Side-chain substitutions in a minibinder against an Hsp90 ATPase activator homologue 1/2-like domain

The surface in question is a patch of mixed character: neighbouring strands that offer an aromatic ring, acidic side chains and an arginine, bordered by loops with a proline, a phenylalanine and a methionine, and by one end of a helix. It belongs to the activator of Hsp90 ATPase homologue 1/2-like C-terminal domain-containing protein from Hyphomicrobiales. The binder covers it with a sheet and one helix. The structures and outcomes here are all computed: whatever is said about binding is presumably a sensible guess by a structure prediction model, and none of it has been measured.

Target sequence: MSAATDRLGTFERRGDHIDVRFERLYRRPVDSVWKSLTEPARLADWMGQSYVEPFVGGRYETMLDGLKPMRGRVRIWEPPTLLEYDWHSDHAPVSVARWELAPAGAGTRVVFEHRGMPYANSNLMLPGWHVYLAHLGVVLDGAPPGSFETAWRGMQDVYARRYALQDLRREP

Starting binder, the first reference: MSLEILRAYRVILDDGNPAYVFLIRNGDTYIVLIIFYDGERWRAVRHEFKDRASAEKQLRFFLESRAEEVREVL

Predicted starting complex, target first:
């Protein structure tokens, strides 16, 4: 499925930081979505090589596209509906990723938030999460995702136009 | 059901705490099992894969990212 047809993420700006929000509906049950967020074998299909310790204080670590490590600590671990962890990547202050899952018929409603992200990185991380969330849907449906970078570059243009981000960095 | 330990390691983690790491074949699947002291208690973390290459990649990723000292013991 195409990232271009998914609902755009939104954000609230607080000084030089933003709180990002995405809402998604996936066609697979809550337990399947939970496994895609927490099992390294599943995470490798849409986000990257990962290491996950399934408890509060445990590590949540992922090699993001472009070979950038993200290293975090689990803040909330309430399977299968609530996951929250610190997000620490190169040259950025620590921020927080939060996943809320709820049953929606045979599928799952997801609210994803990324809190405290630097505003300067908005045209990296908003389109980045947009594409990762689209790829999550594709892998939940049993298919391989397409090129992350190709979709990401397209979404950078969309987010820049929608939110006037043209003057912000476009390169990691 | 058959369990076969394929690789085993004694490890000192990057925080100074001990760990034991195993690559295990369980029938048609492969498990990376990490048993470690977190400063208060012993924890067990297992990750399951459908093929050996994926499990070995996970094992290497863990050792390279978290281990300060590694000794293979099998």
């Amino acid at each position: 499925m195409s990232a271009a047809t998914d609902r755009l993420g939104t954000f609230e700006r607080r000084g030089d930081h933003i709180d990002v929000r995405f809402e998604r509906l996936y066609r697979r049950p809550v337990d399947s979505v939970w496994k895609s967020l927490t099992e390294p074998a599943r995470l490798a299909d849409w986000m990257g090589q990962s290491y996950v310790e399934p408890f509060v204080g445990g590590r949540y670590e992922t090699m993001l596209d472009g070979l950038k490590p993200m290293r975090g600590r689990v803040r909330i671990w309430e399977p299968p509906t609530l996951l929250e962890y610190d997000w620490h990547s190169d040259h950025a202050p620590v921020s927080v990723a939060r996943w809320e899952l709820a049953p929606a018929g045979a599928g799952t409603r997801v609210v994803f938030e990324h809190r405290g992200m630097p505003y300067a990185n908005s045209n990296l991380m908003l389109p980045g999460w947009h594409v990762y969330l689209a790829h999550l849907g594709v892998v939940l449906d049993g298919a391989p995702p397409g090129s992350f970078e190709t979709a990401w570059r397209g979404m950078q243009d969309v987010y820049a136009r929608r939110y006037a981000l043209q003057d912000l960095r476009r390169e990691p | 059901m058959s369990l076969e330990i394929l690789r085993a390691y004694r490890v000192i983690l990057d925080d100074g705490n001990p760990a034991y790491v195993f690559l295990i074949r369980n029938g048609d699947t492969y498990i990376v099992l990490i048993i470690f002291y977190d400063g208060e208690r012993w924890r067990a973390v297992r990750h399951e894969f459908k093929d050996r290459a994926s499990a070995e990649k996970q094992l290497r990723f863990f050792l390279e990212s978290r281990a300060e000292e590694v000794r293979e013991v099998l």

In this reference, strands 3 and 4 of the binder lie over the target's Tyr51, Glu53, Pro54 and Phe55, and reach Pro40 and Ala41. Its helix 1 runs along Gln49, Ser50 and Met63. What does each position ask for?

1. Problem: Take phenylalanine 36 to tryptophan on strand 3, phenylalanine 49 to tryptophan on strand 4, and lysine 57 to histidine on helix 1. Can this surface take broader rings?
Solution: The mutant is far less likely to bind, by the model, and the reference stands. There, Phe36 packs against the target's Glu53, Phe49 against Ala41 and Lys57 against Gln49. The mutant gets no dependable placement, so its new contacts can't be read. Tryptophan is bulkier than phenylalanine and may not fit, though the three substitutions can't be separated.

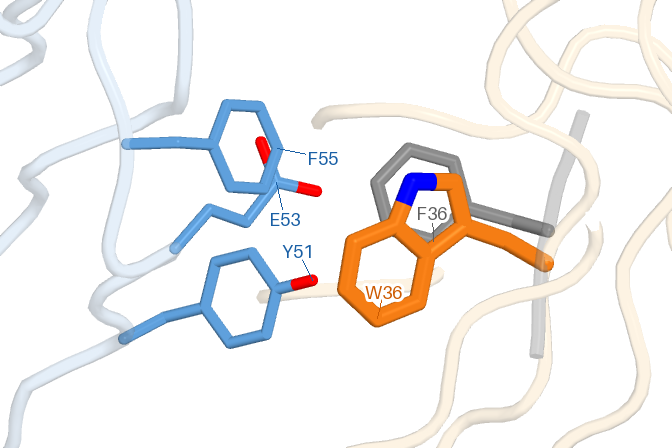
Phenylalanine 36 to tryptophan near the target's Tyr51, Glu53 and Phe55, with the old side chain gray, the new one orange and the target blue. Throughout, dashed lines are the polar contacts of just the one model drawn; only those that persist from model to model count as bonds in the text.

2. Problem: Now valine 45 to aspartate and glutamate 48 to lysine, both on strand 4, with phenylalanine 62 to tryptophan on helix 1. What happens when charges change along the strand?
Solution: In the prediction this mutant comes out far behind, and the reference is kept. Val45 rests on the target's Glu53 and Pro54, Phe62 rests on Tyr51, and Glu48 only grazes Ala41. No trustworthy pose emerges for the mutant. One likely problem is Asp45, whose negative charge would sit beside the target's negative Glu53.

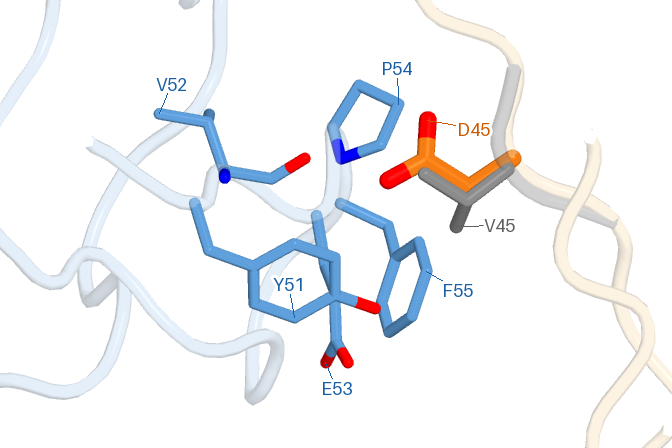
Valine 45 to aspartate, laid onto the earlier design's pose, with the target's Tyr51, Val52, Glu53, Pro54 and Phe55.

3. Problem: Consider arginine 43 to lysine and histidine 47 to glutamate on strand 4, and glutamine 58 to glutamate on helix 1. Do similar sizes make for similar behaviour?
Solution: The mutant underperforms badly in silico, so the reference doesn't change. In it, Arg43 packs on the target's Phe55. His47 covers Pro40, Tyr51 and Val52 and hydrogen-bonds to the backbone of Val52, while Gln58 touches Pro40 and hydrogen-bonds to Gln49 and the backbone of Ser50. The mutant's own arrangement is too uncertain to describe. Two added negative charges may be what this surface resists.

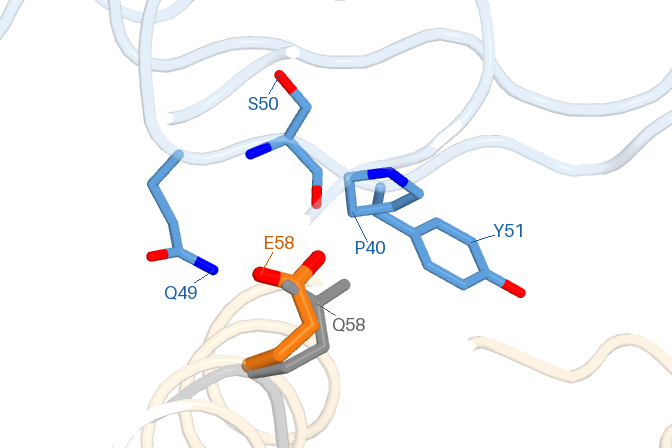
Glutamine 58 to glutamate, laid onto the earlier design's pose, with the target's Pro40, Gln49, Ser50 and Tyr51.

4. Problem: Try isoleucine 34 to valine on strand 3, glutamate 64 to tyrosine on helix 1, and valine 70 to lysine on strand 5. Is there anything to be had at the edges?
Solution: Yes: this mutant is more likely to bind, by the model, and becomes the reference. Glu64 has no lasting contact with the target, whereas Tyr64 packs on Met63. Val34 now only brushes Tyr51, and residue 70 touches nothing before or after. Elsewhere, Phe61 adds Thr62, Ser65 gains a hydrogen bond to the target's Glu61, and Lys57 lets go of Gln49. An aromatic ring probably suits Met63 better than a charge does, but the credit remains shared.

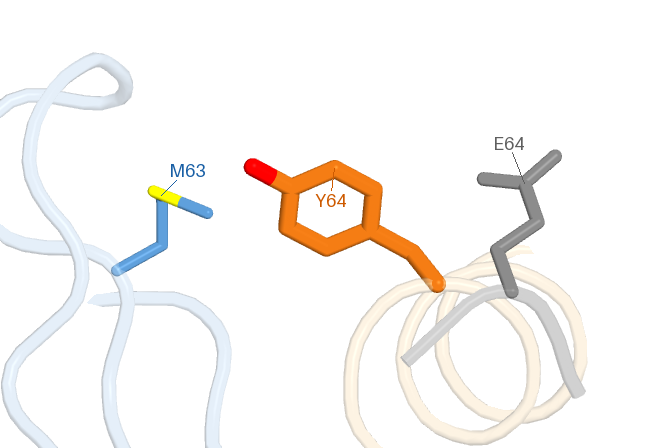
Glutamate 64 to tyrosine beside the target's Met63.

5. Problem: Three side chains shrink together: phenylalanine 36 to valine on strand 3, and glutamine 58 to asparagine and phenylalanine 62 to valine on helix 1. Does less bulk mean less binding?
Solution: Not here, as the mutant outperforms the reference in silico and replaces it. Asn58 gives up Pro40 but keeps its hydrogen bonds to Gln49 and the backbone of Ser50. Val62 still packs on Tyr51, as Phe62 did, while Val36 merely skims Tyr51, Glu53 and Arg59. Val34 settles on Tyr51, Asp38 on Phe55, and Asp15 forms a salt bridge with Arg59. Against that, Arg66 loses its salt bridge with Glu53 and its packing on Arg59, and Ser65 its hydrogen bond to Glu61. The new pairing of opposite charges may help offset the losses.

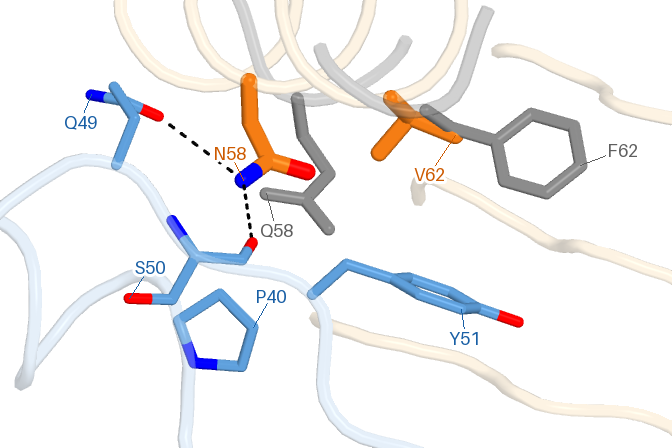
Glutamine 58 to asparagine and phenylalanine 62 to valine, with the target's Pro40, Gln49, Ser50 and Tyr51.

6. Problem: The trimming goes on with phenylalanine 49 to methionine on strand 4, and phenylalanine 61 to threonine and arginine 66 to alanine on helix 1. How much can go?
Solution: Not this much, it seems: the mutant is far less likely to bind, by the model, and the reference holds. Its Phe61 spans the target's Gln49, Ser50, Tyr51, Glu61, Thr62 and Met63. Phe49 covers Pro40 and Ala41, and Arg66 packs on Tyr51 and pairs with Glu61, despite lying near the like-charged Arg59. The model can't place the mutant with any confidence. Threonine is probably too small to cover what Phe61 covers.

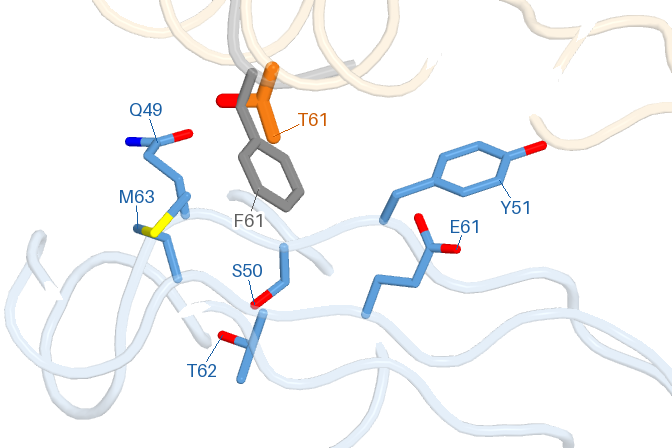
Phenylalanine 61 to threonine, laid onto the earlier design's pose, with the target's Gln49, Ser50, Tyr51, Glu61, Thr62 and Met63.

7. Problem: Suppose arginine 43 becomes glutamine on strand 4, while on helix 1 phenylalanine 61 goes to alanine and serine 65 to asparagine. Which loss would matter most?
Solution: The question stays open, since the three come together, but the mutant falls far behind in the prediction and the reference remains. Arg43 packs on the target's Phe55, Phe61 has its six neighbours, and the backbone of Ser65 hydrogen-bonds to Arg71. None of this can be traced in the mutant, whose pose is unreliable. Alanine is much smaller than phenylalanine, which may leave a gap at position 61.

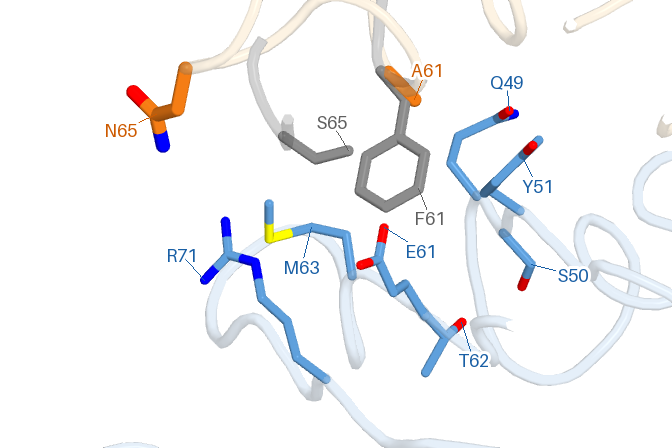
Phenylalanine 61 to alanine and serine 65 to asparagine, laid onto the earlier design's pose, with the target's Gln49, Ser50, Tyr51, Glu61, Thr62, Met63 and Arg71.

8. Problem: Next come leucine 13 to phenylalanine on strand 1, valine 34 to leucine on strand 3, and lysine 57 to histidine on helix 1. Does more contact guarantee a better mutant?
Solution: It doesn't: this mutant comes out behind in the prediction, and the reference stays. Yet His57 keeps Lys57's packing on the target's Gln49 and adds a hydrogen bond to it, and Leu34 packs on Tyr51 just as Val34 does. Residue 13 only grazes Arg59 either way. New salt bridges join Asp14 to Arg71 and Asp15 to Arg73, and the one listed loss is Phe61's packing on Glu61. The contacts do not explain the result.

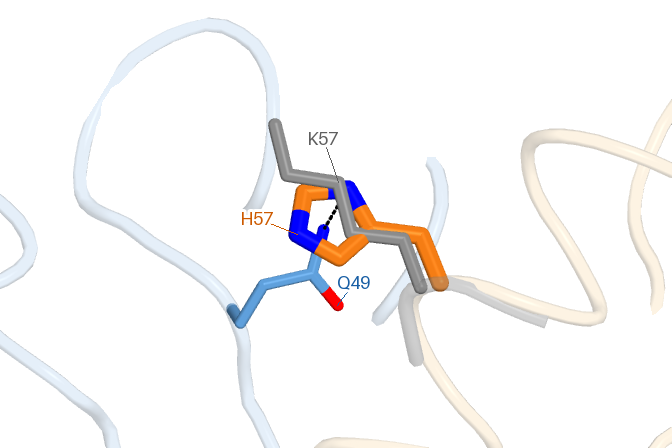
Lysine 57 to histidine beside the target's Gln49.

9. Problem: What if phenylalanine 49 becomes leucine on strand 4, with asparagine 58 and arginine 66 both turned to tyrosine on helix 1?
Solution: The mutant underperforms by a wide margin in silico, leaving the reference in place. Leu49 has no lasting contact where Phe49 packed on the target's Pro40 and Ala41. Tyr58 still bonds to the backbone of Ser50 and packs on Gln49, but loses the hydrogen bond to Gln49. Tyr66 packs on Arg59 and gives up Tyr51 and the salt bridge with Glu61. Asp14 and Asp15 both release Arg59, and His47 its bond to Val52's backbone. New contacts by Val36 on Phe55, Tyr64 on Arg71 and Ser65 with Glu61 do not make up for this. Uncharged tyrosine can't replace Arg66's salt bridge, which is probably part of the cost.

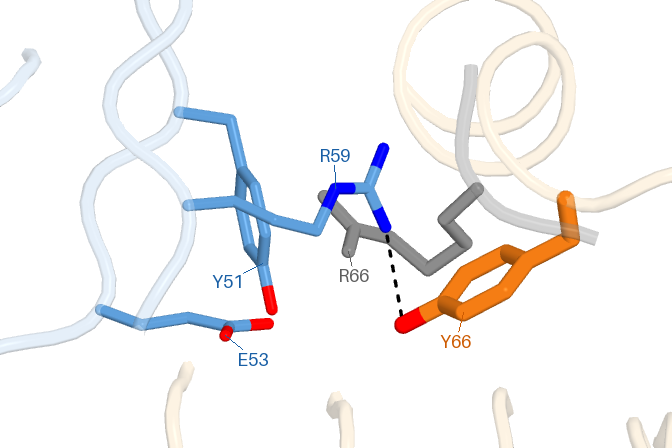
Arginine 66 to tyrosine, with the old binder laid onto the new pose, near the target's Tyr51, Glu53 and Arg59.

10. Problem: Replace aspartate 14 with serine in a loop, and on helix 1 asparagine 58 with alanine and phenylalanine 61 with proline. Can the interface spare its polar partners?
Solution: This mutant is much less likely to bind, by the model, so the reference carries on. Asp14 makes a salt bridge with the target's Arg59, Asn58 hydrogen-bonds to Gln49 and the backbone of Ser50, and Phe61 has its broad contact. The mutant yields no firm pose. Serine has no charge to offer Arg59 and alanine no polar group to offer Gln49, which may account for part of the drop.

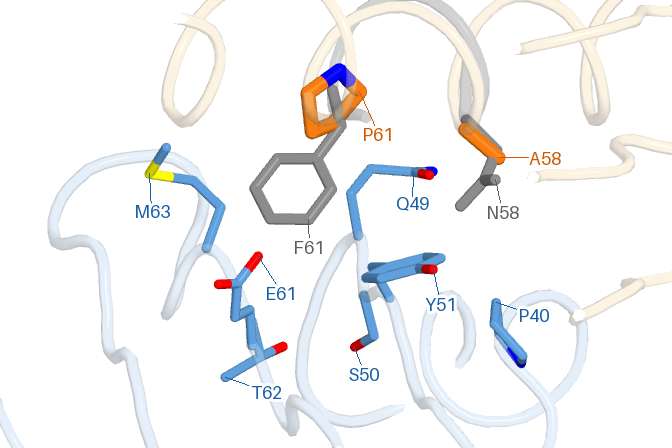
Phenylalanine 61 to proline and asparagine 58 to alanine, laid onto the earlier design's pose, with the target's Pro40, Gln49, Ser50, Tyr51, Glu61, Thr62 and Met63.

11. Problem: Arginine 43 and phenylalanine 49 both become valine on strand 4, and phenylalanine 61 becomes tyrosine on helix 1. Does valine suit the strand, and does a hydroxyl matter on the helix?
Solution: Taken together, the changes leave the mutant far behind in the prediction, and the reference is retained. Arg43 packs on the target's Phe55, Phe49 on Pro40 and Ala41, and Phe61 on its usual six residues. The mutant's placement is too doubtful to compare. Valine is smaller than phenylalanine and may cover Pro40 and Ala41 poorly.

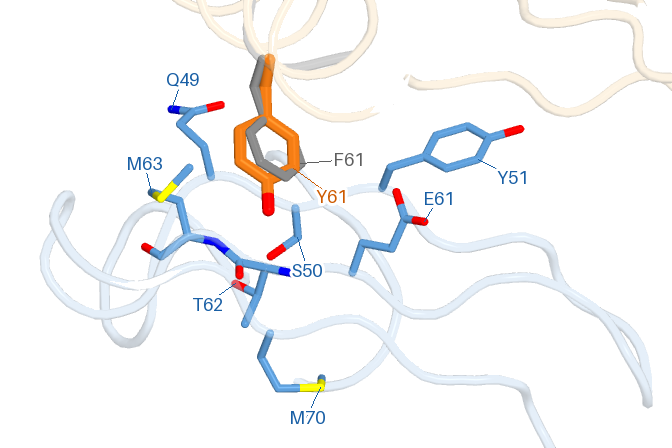
Phenylalanine 61 to tyrosine, laid onto the earlier design's pose, with the target's Gln49, Ser50, Tyr51, Glu61, Thr62, Met63 and Met70.

12. Problem: Valine 36 returns to phenylalanine on strand 3, while on helix 1 alanine 55 becomes glycine and serine 65 becomes valine. Is a greasy side chain welcome at position 65?
Solution: It appears so, for the mutant comes out ahead in the prediction and is the new reference. Val65 packs on the target's Glu61, Pro69 and Arg71, and its backbone keeps the hydrogen bond to Arg71. Phe36 packs on Glu53 again, and residue 55 touches nothing in either design. Tyr64 reaches Pro69, while Arg66 regains Glu53 as a salt-bridge partner and packs on Arg59. The losses are Asp15's salt bridge with Arg59, Asp38's contact with Phe55 and Val45's with Tyr51. Nonpolar valine likely suits Pro69 better than serine, though no substitution is tested alone.

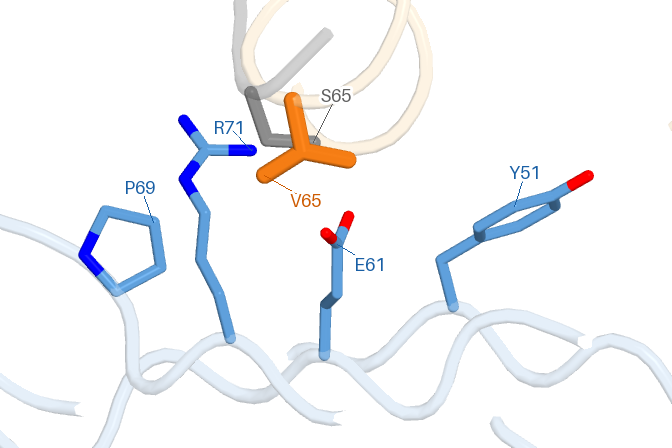
Serine 65 to valine, with the target's Tyr51, Glu61, Pro69 and Arg71.

13. Problem: Phenylalanine 36 becomes tyrosine on strand 3, arginine 43 becomes histidine on strand 4, and serine 54 becomes alanine on helix 1. Does an added hydroxyl pay its way?
Solution: The mutant runs level with the reference in silico, and the reference is not replaced. Tyr36 keeps its packing on the target's Glu53 and adds a hydrogen bond to it. His43 hardly meets Phe55, on which Arg43 packs, and Asp14 loses its salt bridge with Arg59. Residue 54 has no lasting contact in either. The polar gain at Glu53 may simply be cancelled by these losses.

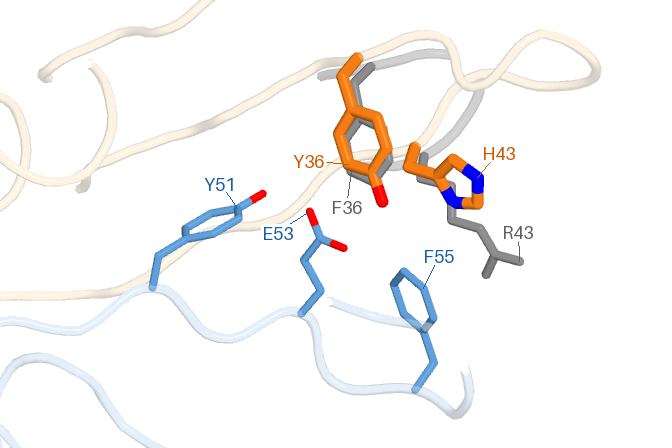
Phenylalanine 36 to tyrosine and arginine 43 to histidine, with the target's Tyr51, Glu53 and Phe55.

14. Problem: Phenylalanine 36 goes to asparagine on strand 3, and on helix 1 phenylalanine 61 goes to tyrosine and valine 65 to isoleucine. Are these modest changes?
Solution: Not to the model, which finds the mutant far less likely to bind; the reference stands. Asn36 only skims the target's Tyr51 and Glu53. Tyr61 holds Gln49, Ser50, Thr62 and Met63 but loses Tyr51, Glu61 and Pro69. Ile65 keeps Pro69, Arg71 and the backbone hydrogen bond, and drops Glu61. Arg66 gains a hydrogen bond to Tyr51. Asparagine, smaller and more polar than phenylalanine, probably covers too little at position 36.

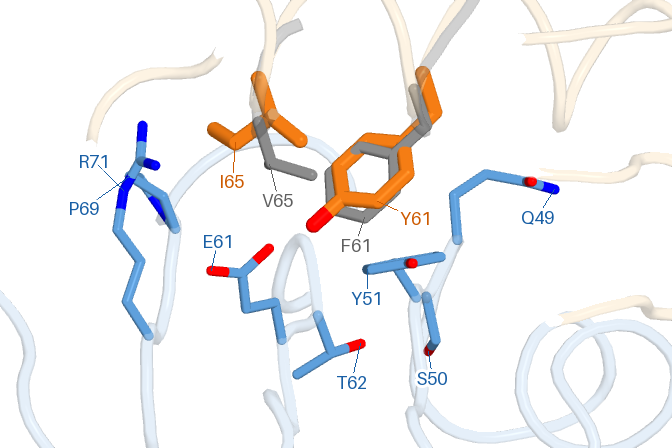
Phenylalanine 61 to tyrosine and valine 65 to isoleucine, with the target's Gln49, Ser50, Tyr51, Glu61, Thr62, Pro69 and Arg71.

15. Problem: On strand 4, glutamate 48 becomes valine and phenylalanine 49 becomes glutamine; on helix 1, phenylalanine 61 becomes leucine. Will a greasy but ringless side chain serve at position 61?
Solution: Not in this company: the mutant underperforms in silico, and the reference is unchanged. Leu61 holds the target's Gln49, Ser50, Tyr51 and Met63 but misses Glu61, Thr62 and Pro69. Gln49 of the binder barely meets Pro40 and Ala41, and residue 48 grazes Ala41 either way. His47 trades Val52 for Tyr51, which Val65 also reaches. Polar glutamine is probably a poor match for Pro40 and Ala41.

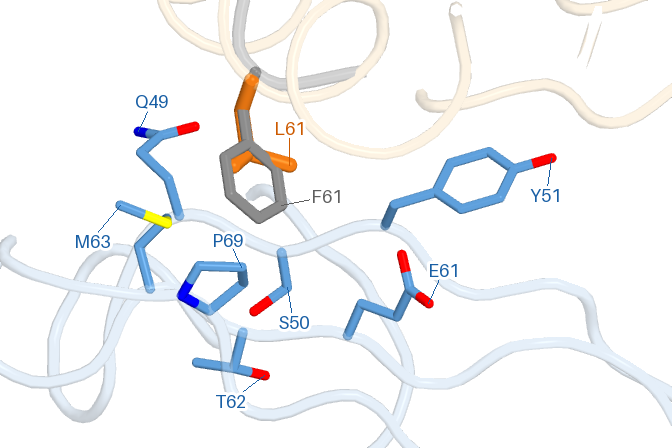
Phenylalanine 61 to leucine, with the target's Gln49, Ser50, Tyr51, Glu61, Thr62, Met63 and Pro69.

16. Problem: Arginine 43 becomes glutamate on strand 4, and on helix 1 asparagine 58 becomes lysine and phenylalanine 61 becomes methionine. Could a long, flexible side chain stand in for the ring?
Solution: Nothing here suggests it, as the mutant trails far behind in the prediction and the reference stays put. Arg43 packs on the target's Phe55, Asn58 makes its two hydrogen bonds, and Phe61 now touches seven residues, from Gln49 to Pro69. No believable pose shows what replaces them. Methionine lacks an aromatic ring, and that may count at position 61.

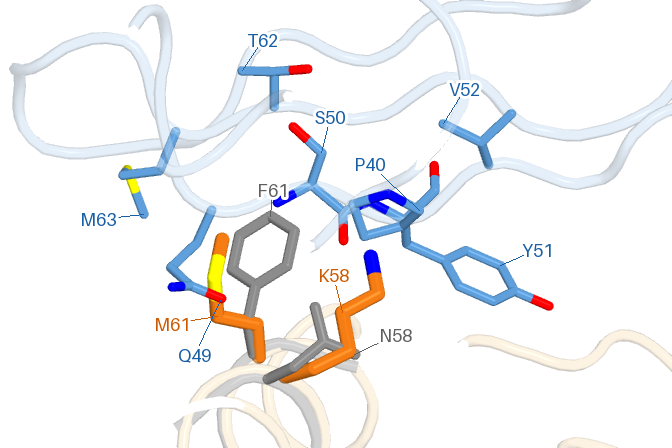
Phenylalanine 61 to methionine and asparagine 58 to lysine, laid onto the earlier design's pose, with the target's Pro40, Gln49, Ser50, Tyr51, Val52, Thr62 and Met63.

17. Problem: Helix 1 alone changes: asparagine 58 to glutamine, tyrosine 64 to glutamate and valine 65 to isoleucine. Two of these restore what the starting design had. Are they still acceptable?
Solution: Together they are not, since the mutant is far less likely to bind, by the model, and the reference is kept. Asn58 bonds to the target's Gln49 and the backbone of Ser50, Tyr64 packs on Met63 and Pro69, and Val65 on Glu61, Pro69 and Arg71. The mutant's pose can't be relied on. Glutamate would put a charge where Tyr64 packs on Met63 and Pro69, a plausible weakness.

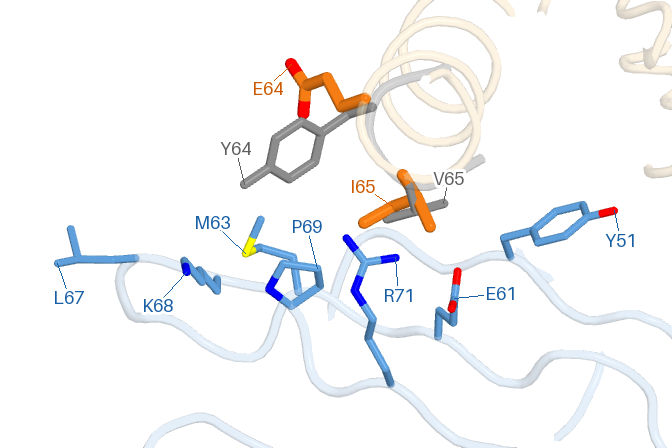
Valine 65 to isoleucine and tyrosine 64 to glutamate, laid onto the earlier design's pose, with the target's Tyr51, Glu61, Met63, Leu67, Lys68, Pro69 and Arg71.

The overall best is therefore the mutant of paragraph 12, which comes out far ahead of the starting design in the prediction.

Final binder sequence: MSLEILRAYRVILDDGNPAYVFLIRNGDTYIVLVIFYDGERWRAVRHEFKDRASGEKNLRFVLYVRAEEKREVL

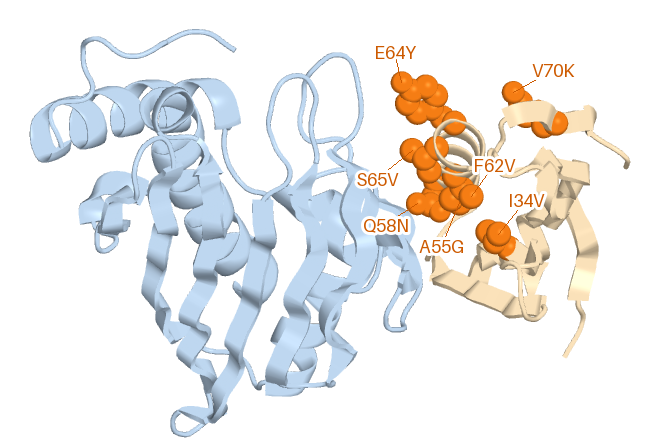
The whole final complex, with the target pale blue, the binder pale orange, and the side chains that differ from the start shown as orange spheres.

What does this target want from a binder? The predictions favor phenylalanine at position 61, lying across Gln49 to Met63 and on to Pro69; every mutant that replaces it falls behind, always with other changes present. Phenylalanine 49, against Pro40 and Ala41, shows the same pattern.

Around them, position 58 wants a neutral, polar side chain that can bond to Gln49 and the backbone of Ser50. Asparagine does this in the best design and glutamine in the starting one. Small greasy side chains at 34 and 62 suit Tyr51. Tyrosine 64 and valine 65 suit the edge formed by Met63, Pro69 and Arg71. An aromatic at 36 suits Glu53, with phenylalanine and tyrosine about equal in the prediction, although valine also appears in a mutant that came out ahead. Arginine 66 is worth keeping for its salt bridge with an acidic residue. Arginine 43 packs on Phe55, though histidine there featured in a mutant that ran level.

What is best avoided? The predictions speak against shrinking position 61, putting polar or smaller side chains at 49, and adding negative charge at 45, 47, 58 or 64. Since substitutions always came in threes, each of these lessons is a lead, not a proof.